The target was a protein-disulfide reductase from Paramecium, or possibly one domain of it. The site, built largely from loops and helices, combined an aromatic, hydrophobic patch with several positively charged side chains. The binder was a helical minibinder of 75 residues.

Target sequence: MKNFSQFLSETLQEGNEIKTKPDFSKYQFWGLYFSASWCPPCRQFTGMLTNFYDEIRKSKTFEIVLVTHDENERDFIKYYQKMPWLAIPWTEKMAISQLTRICRPQTIPHLCIFDQEGNYVTCGARDDIAMYGMKAWNHWEDIAEERKKYRQK

Starting binder: GLEKEFEEVLDELAEVVENDPELMDMVRWISFEIGSDPQELKDLVEYFYKLVEDPEVKEYLQRLIEIAERMIAQQ

Structure prediction before any mutation:
């Protein structure tokens, strides 16, 4: 089974710092967030996702990595400053392109969720959060359990 | 190579099913398994082949299975 965290760049941005990526196996779920500052629905969803992120982390192990679709570094930096999670560094263009190709966002904002082993859970997480709020977590647990049964055959 | 050939067929399937959320979820799951063990990739595509009813989608999945079989043969 392929651990998808291995497709992330070796370093990630956390705030203003570039650091070695953490061990993603410590998060029950983690997400890839495709977003850009030029996208009005993205800006609106970022606020909703921030509320979800801050609240869920009070009791759950969760992390998000921004995969920027901004067109220049200045826009990326300005937009990312509003976010409490990690990001693929601007200079890691190959990683950004590869993640975009594999995750296949049809539109942005786009949020994919992976489990503790780096297995795919869902790319419908934007709608899950908008529709179910904090209960999106329980929905992801149900999906992950179903996919785990497949993998244990 | 075979991996790029697989990706190209998967891209075609994605266009066919772009308006079907369940089938796009299938496409994305298969996409995440590209580059893993070719046997695991084949097993996943066969799992979906058995579940999908649409003959056009089944035809794409059969093409993906055939490419995965060639990947296994090259190991």

All structures and outcomes here were computed, not measured.

At the start, the binder's second helix lay against target F4, I102, C103, F114, Y120 and C123, and reached R147. Its first helix met target R104, the following loop met Q106, and its third helix met M1 and Y150.

## Design 1

The swaps were L to Q at position 10 and L to K at position 44. This variant was predicted to be a worse binder than the starting design. Q10 only grazed target R104, where leucine had packed, and K44 stayed against target Y150 but lost a backbone hydrogen bond. Binder R28 and S31 also lost contacts.

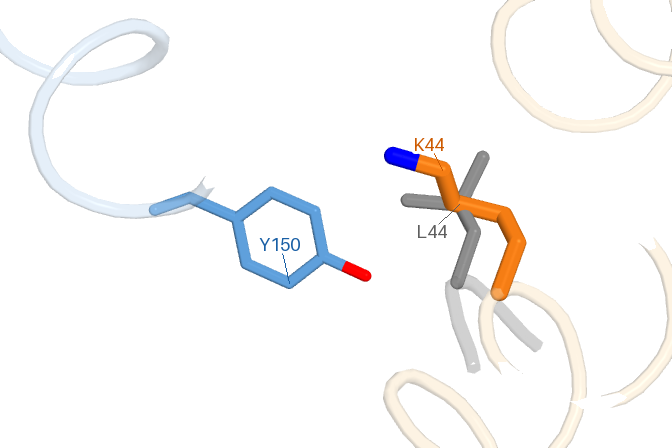
L to K at position 44 near target Y150, with the old side chain gray, the new orange and target residues blue. The close-ups each come from a single predicted structure, whose polar contacts are dashed; a bond that most other predictions lack is treated as absent in the text.

## Design 2

With D to Y at position 11 and M to L at position 24, predicted affinity came out behind. Tyrosine rested against target R104 but could not replace the aspartate's salt bridge, and L24 scarcely reached target Q106. Binder L10 and E18 lost their contacts too.

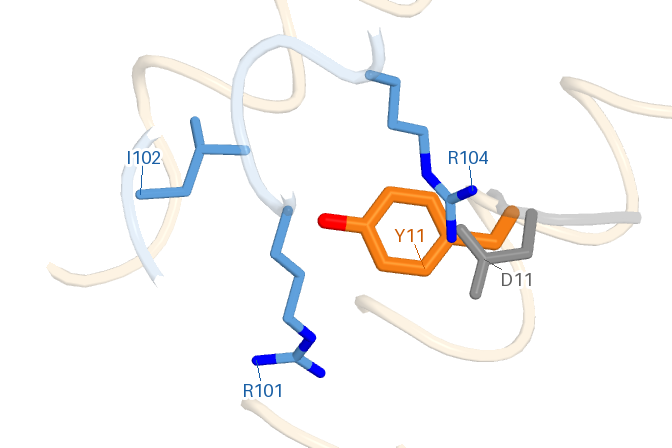
D to Y at position 11, with target R101, I102 and R104.

## Design 3

With R to N at position 28 and L to K at position 51, predicted binding was enhanced, and this became the working design. N28 still packed against target Y120 and C123 but gave up the arginine's hydrogen bonds to the backbone of C103 and R104. Position 51 made no lasting contact either way. The contacts did not explain the gain, though removing a positive charge near target R104 may have helped.

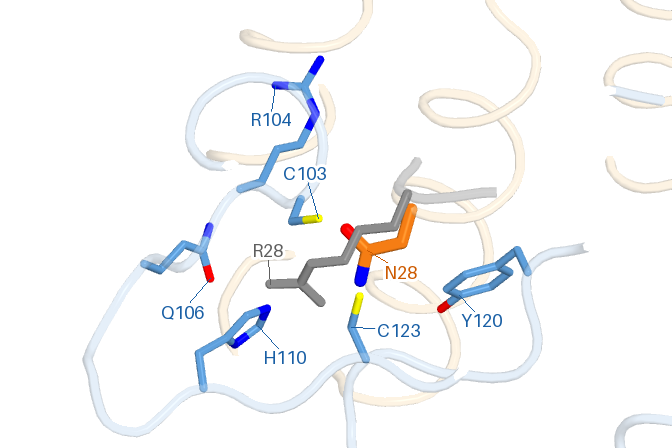
R to N at position 28, with target C103, R104, Y120 and C123.

## Design 4

The swaps were E to N at position 18, F to W at 32, E to L at 40 and L to E at 44. According to the model, they greatly decreased binding. Binder F32 had occupied the hydrophobic patch, while E40 and L44 had held target M1 and Y150. The variant could not be placed reliably, so its contacts were unknown.

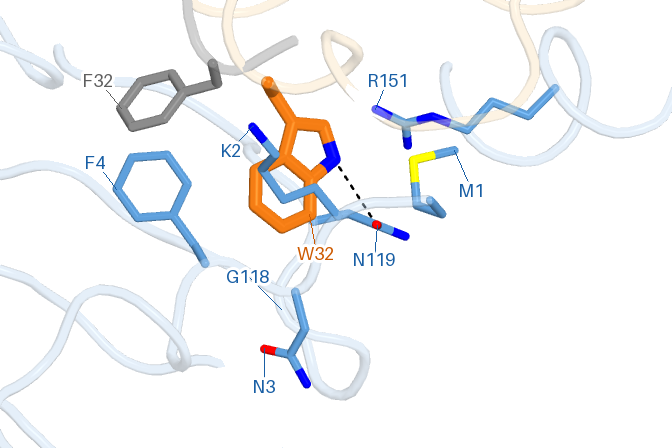
F to W at position 32, with target M1, K2, F4 and G118.

## Design 5

The swaps E to D at position 8, M to Y at 24, D to N at 43 and E to K at 56 were predicted to enhance affinity, and all entered the working design. Like methionine, Y24 lay against target Q106, but it added packing on R104 and a hydrogen bond to its backbone. That made it the likeliest contributor, though it was never tested alone. Position 43 still just brushed target Y150, and the other two had no stable contact.

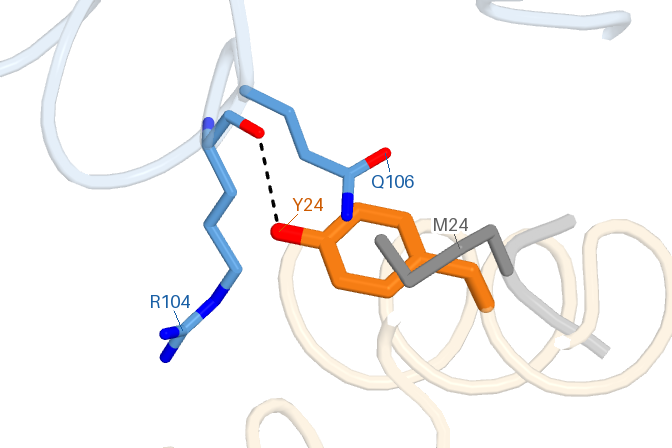
M to Y at position 24, with target R104 and Q106.

## Design 6

G to S at position 1 and F to V at position 32 gave a better predicted binder, which became the working design. Position 1 made no lasting contact. Valine kept target F4, F114 and Y120 but let go of I102, C103 and C123. Target K2 exchanged its hydrogen bond to binder I34 for packing with E33 and E40 and a salt bridge to E40. Perhaps the smaller side chain let the helix settle differently.

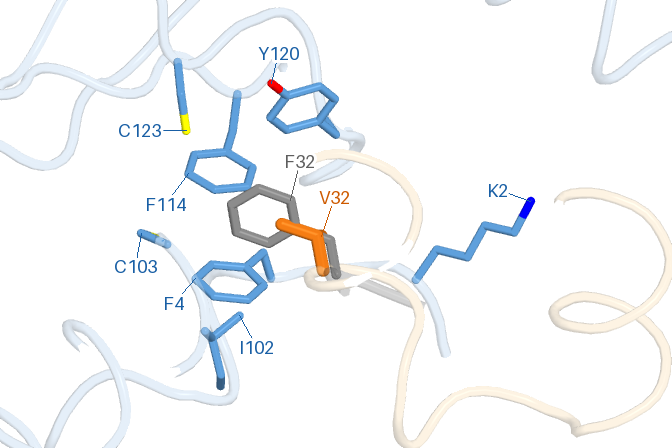
F to V at position 32, with target K2, F4, F114 and Y120.

## Design 7

With E to K at position 22, W to S at 29, E to N at 33 and I to L at 34, computed affinity fell behind the working design. The tryptophan's broad ring had spanned target Y120, R147 and Y150, whereas serine reached only Y120. N33 shifted from target K2 to M1, and E40 lost its salt bridge. Positions 22 and 34 made no stable contact.

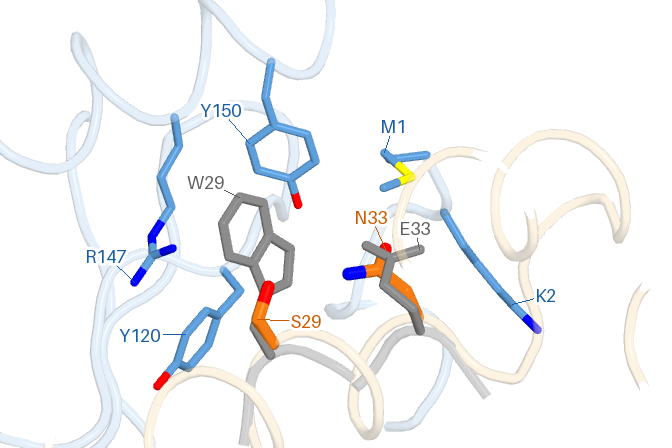
W to S at position 29 and E to N at 33, with target K2, Y120, R147 and Y150.

## Design 8

With L to N at position 10 and E to H at position 18, modelled binding was sharply reduced. Leucine's packing on target R104 and position 18's backbone hydrogen bond to target Q106 both disappeared. Binder E33 and E40 also released target K2, so both flanks of the interface suffered.

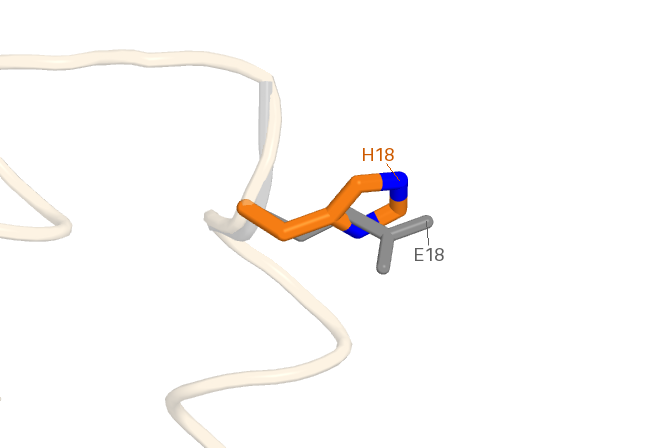
E to H at position 18, with the old binder laid onto the new pose and no target residue near enough to draw.

## Design 9

According to the model, E to Q at position 33 with L to V at position 44 decreased binding. Valine, probably too short, lost both the packing and the backbone hydrogen bond that leucine had made with target Y150. Binder Q33 and E40 left target K2.

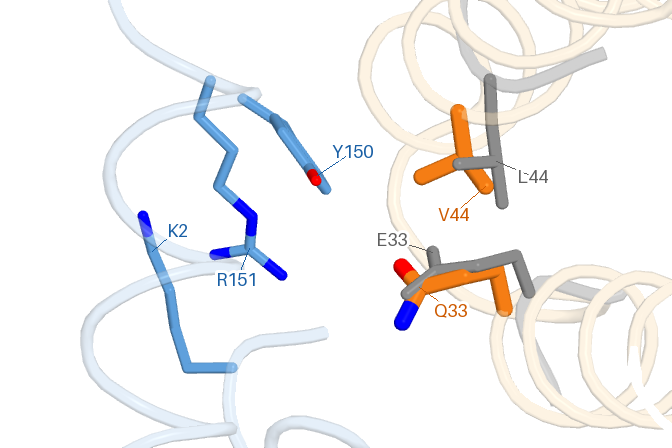
L to V at position 44 and E to Q at 33, with target K2, Y150 and R151.

## Design 10

E to R at position 7 with L to F at position 10 was predicted to reduce affinity. F10 still packed against target R104, but R7 brought positive charge close to target R101 and R104, where repulsion was likely. Binder S31 also lost its hydrogen bond to R104.

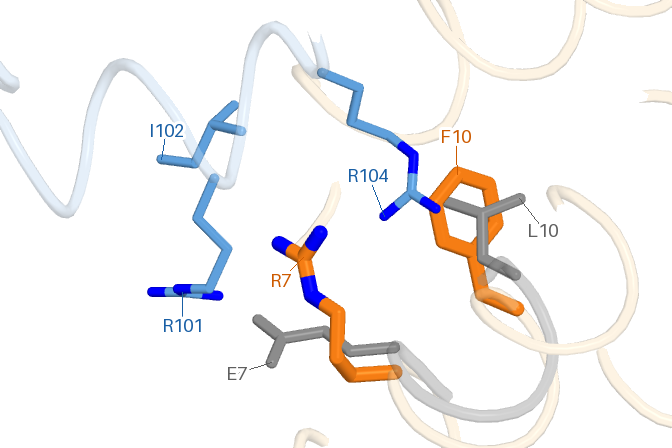
E to R at position 7 and L to F at 10, with target R101, I102 and R104.

## Design 11

E to Q at position 18 and E to M at position 33 gave about as good a predicted binder as the working design, which stayed unchanged. Q18 kept the backbone hydrogen bond to target Q106, which evidently needed no charge. Binder M33 and E40 left target K2, while E40 gained a hydrogen bond to the backbone of target M1. The K2 salt bridge therefore looked replaceable.

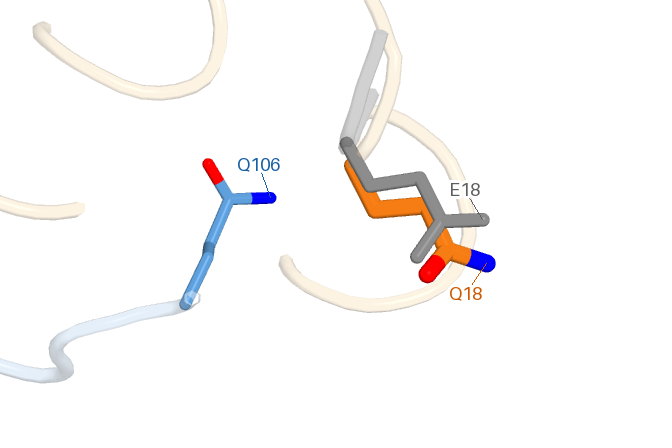
E to Q at position 18, with target Q106.

## Design 12

With V to F at position 32, E to K at 33, K to D at 50 and K to L at 51, predicted affinity came out far behind. F32 recovered target I102, C103 and C123, but K33 lost touch with target K2 and E40 lost its salt bridge. Positions 50 and 51 had no lasting contact. These changes did not readily explain so large a drop.

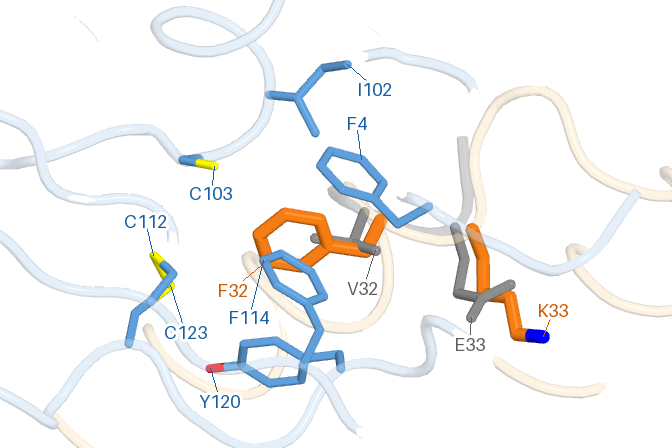
V to F at position 32 and E to K at 33, with target F4, I102, C103, F114 and Y120.

## Design 13

With V to W at position 32 and Y to I at position 47, expected binding was reduced. Tryptophan reached further than valine, adding target F7, I102 and C103 and a hydrogen bond to the backbone of G118. I47, like tyrosine, lay against target Y150. Despite new salt bridges elsewhere, packing on target K2 and binder L44's hydrogen bond were lost, suggesting that the bulky ring shifted the binder.

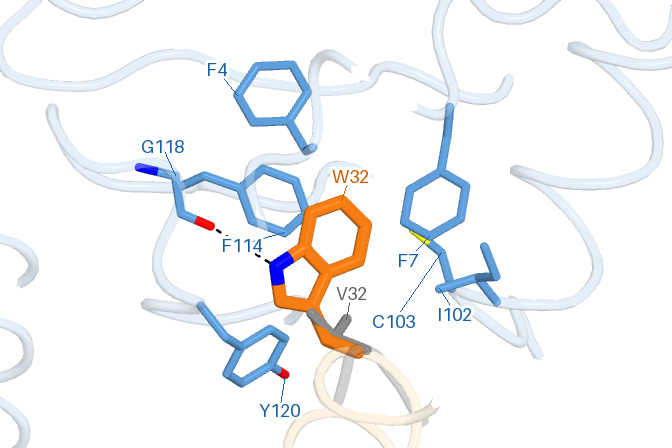
V to W at position 32, with target F4, F7, F114, G118 and Y120.

## Design 14

According to the model, A to L at position 14 with D to F at position 25 greatly decreased binding. Binder D25 had hydrogen-bonded to target Y120 and paired with R147, and a phenylalanine side chain could do neither. Leucine also added bulk where alanine had grazed target R104. No trustworthy pose emerged, so both explanations remained tentative.

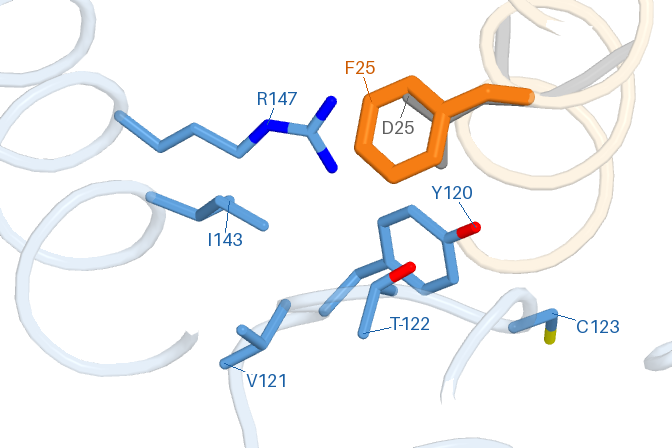
D to F at position 25, laid onto the earlier design's pose, with target Y120, C123 and R147.

## Design 15

N to Q at position 28 with V to F at position 32 was predicted to reduce affinity. Q28 gained hydrogen bonds to the backbone of target C103 and R104 but left Y120. F32 again covered more of the patch than valine, while binder E33 and E40 released target K2. Larger side chains here had added local contacts, apparently without improving the overall fit.

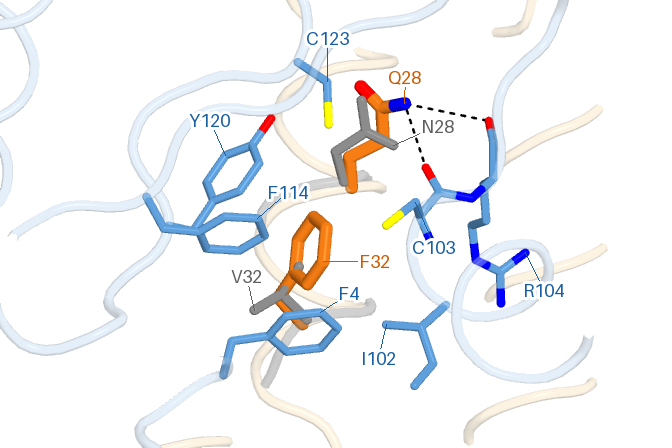
V to F at position 32 and N to Q at 28, with target F4, C103, R104 and Y120.

## Design 16

E to S at position 7 and L to K at position 10 gave a far worse predicted binder. Lysine packed against target R104 as leucine had, but set like charges side by side, while S7 removed an acid near target R101 and R104. Binder V32 also lost target F114.

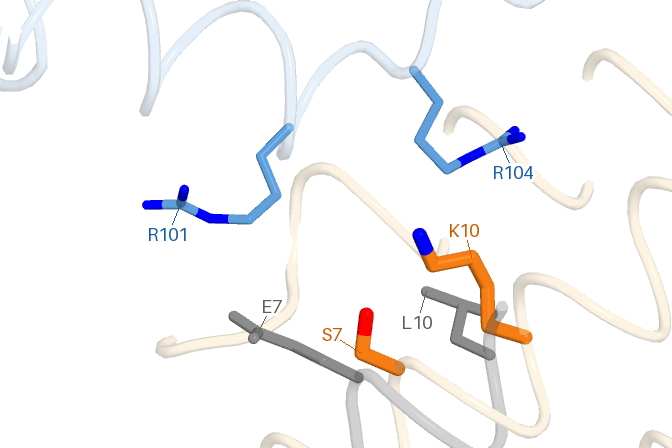
L to K at position 10 and E to S at 7, with target R101 and R104.

## What the predictions favored

The best overall was design 6, which carried the swaps from designs 3, 5 and 6. It was predicted to bind far better than the start, with a confidently modelled interface.

Final binder: SLEKEFEDVLDELAEVVENDPELYDMVNWISVEIGSDPQELKNLVEYFYKKVEDPKVKEYLQRLIEIAERMIAQQ

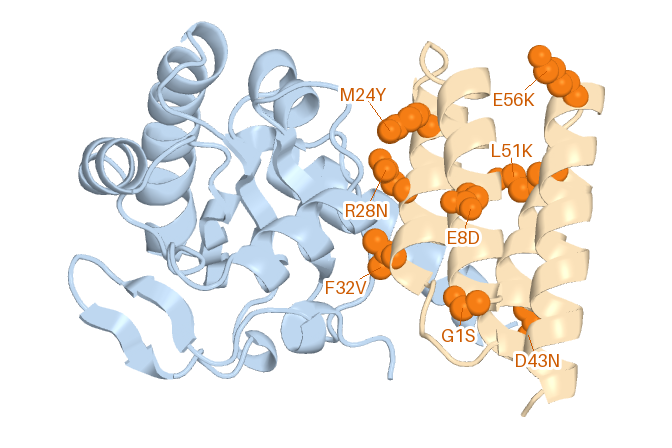
The final complex, with the target pale blue, the binder pale orange and side chains that differ from the start as orange spheres.

Swaps always came in groups, so preferences at single positions were inferences. On the binder's second helix, the predictions favored a small hydrophobic residue at 32 against target F4, F114 and Y120, a short amide at 28, and a broad aromatic at 29. They also favored tyrosine at 24 beside target R104 and Q106, and an acid at 25 for target Y120 and R147.

On the flanks, they favored leucine at 10 and an acid at 11 against target R104, with glutamate or glutamine at 18 by Q106. Leucine at 44 and tyrosine at 47 suited target Y150. Binder S31 and E40, never varied in an improved design, kept polar links to target R104 and K2.

The predictions argued against positive charge near target R101 and R104, losing the acids at binder positions 11 and 25, shrinking 29 or 44, and placing a large aromatic at 32 simply to touch more of the target.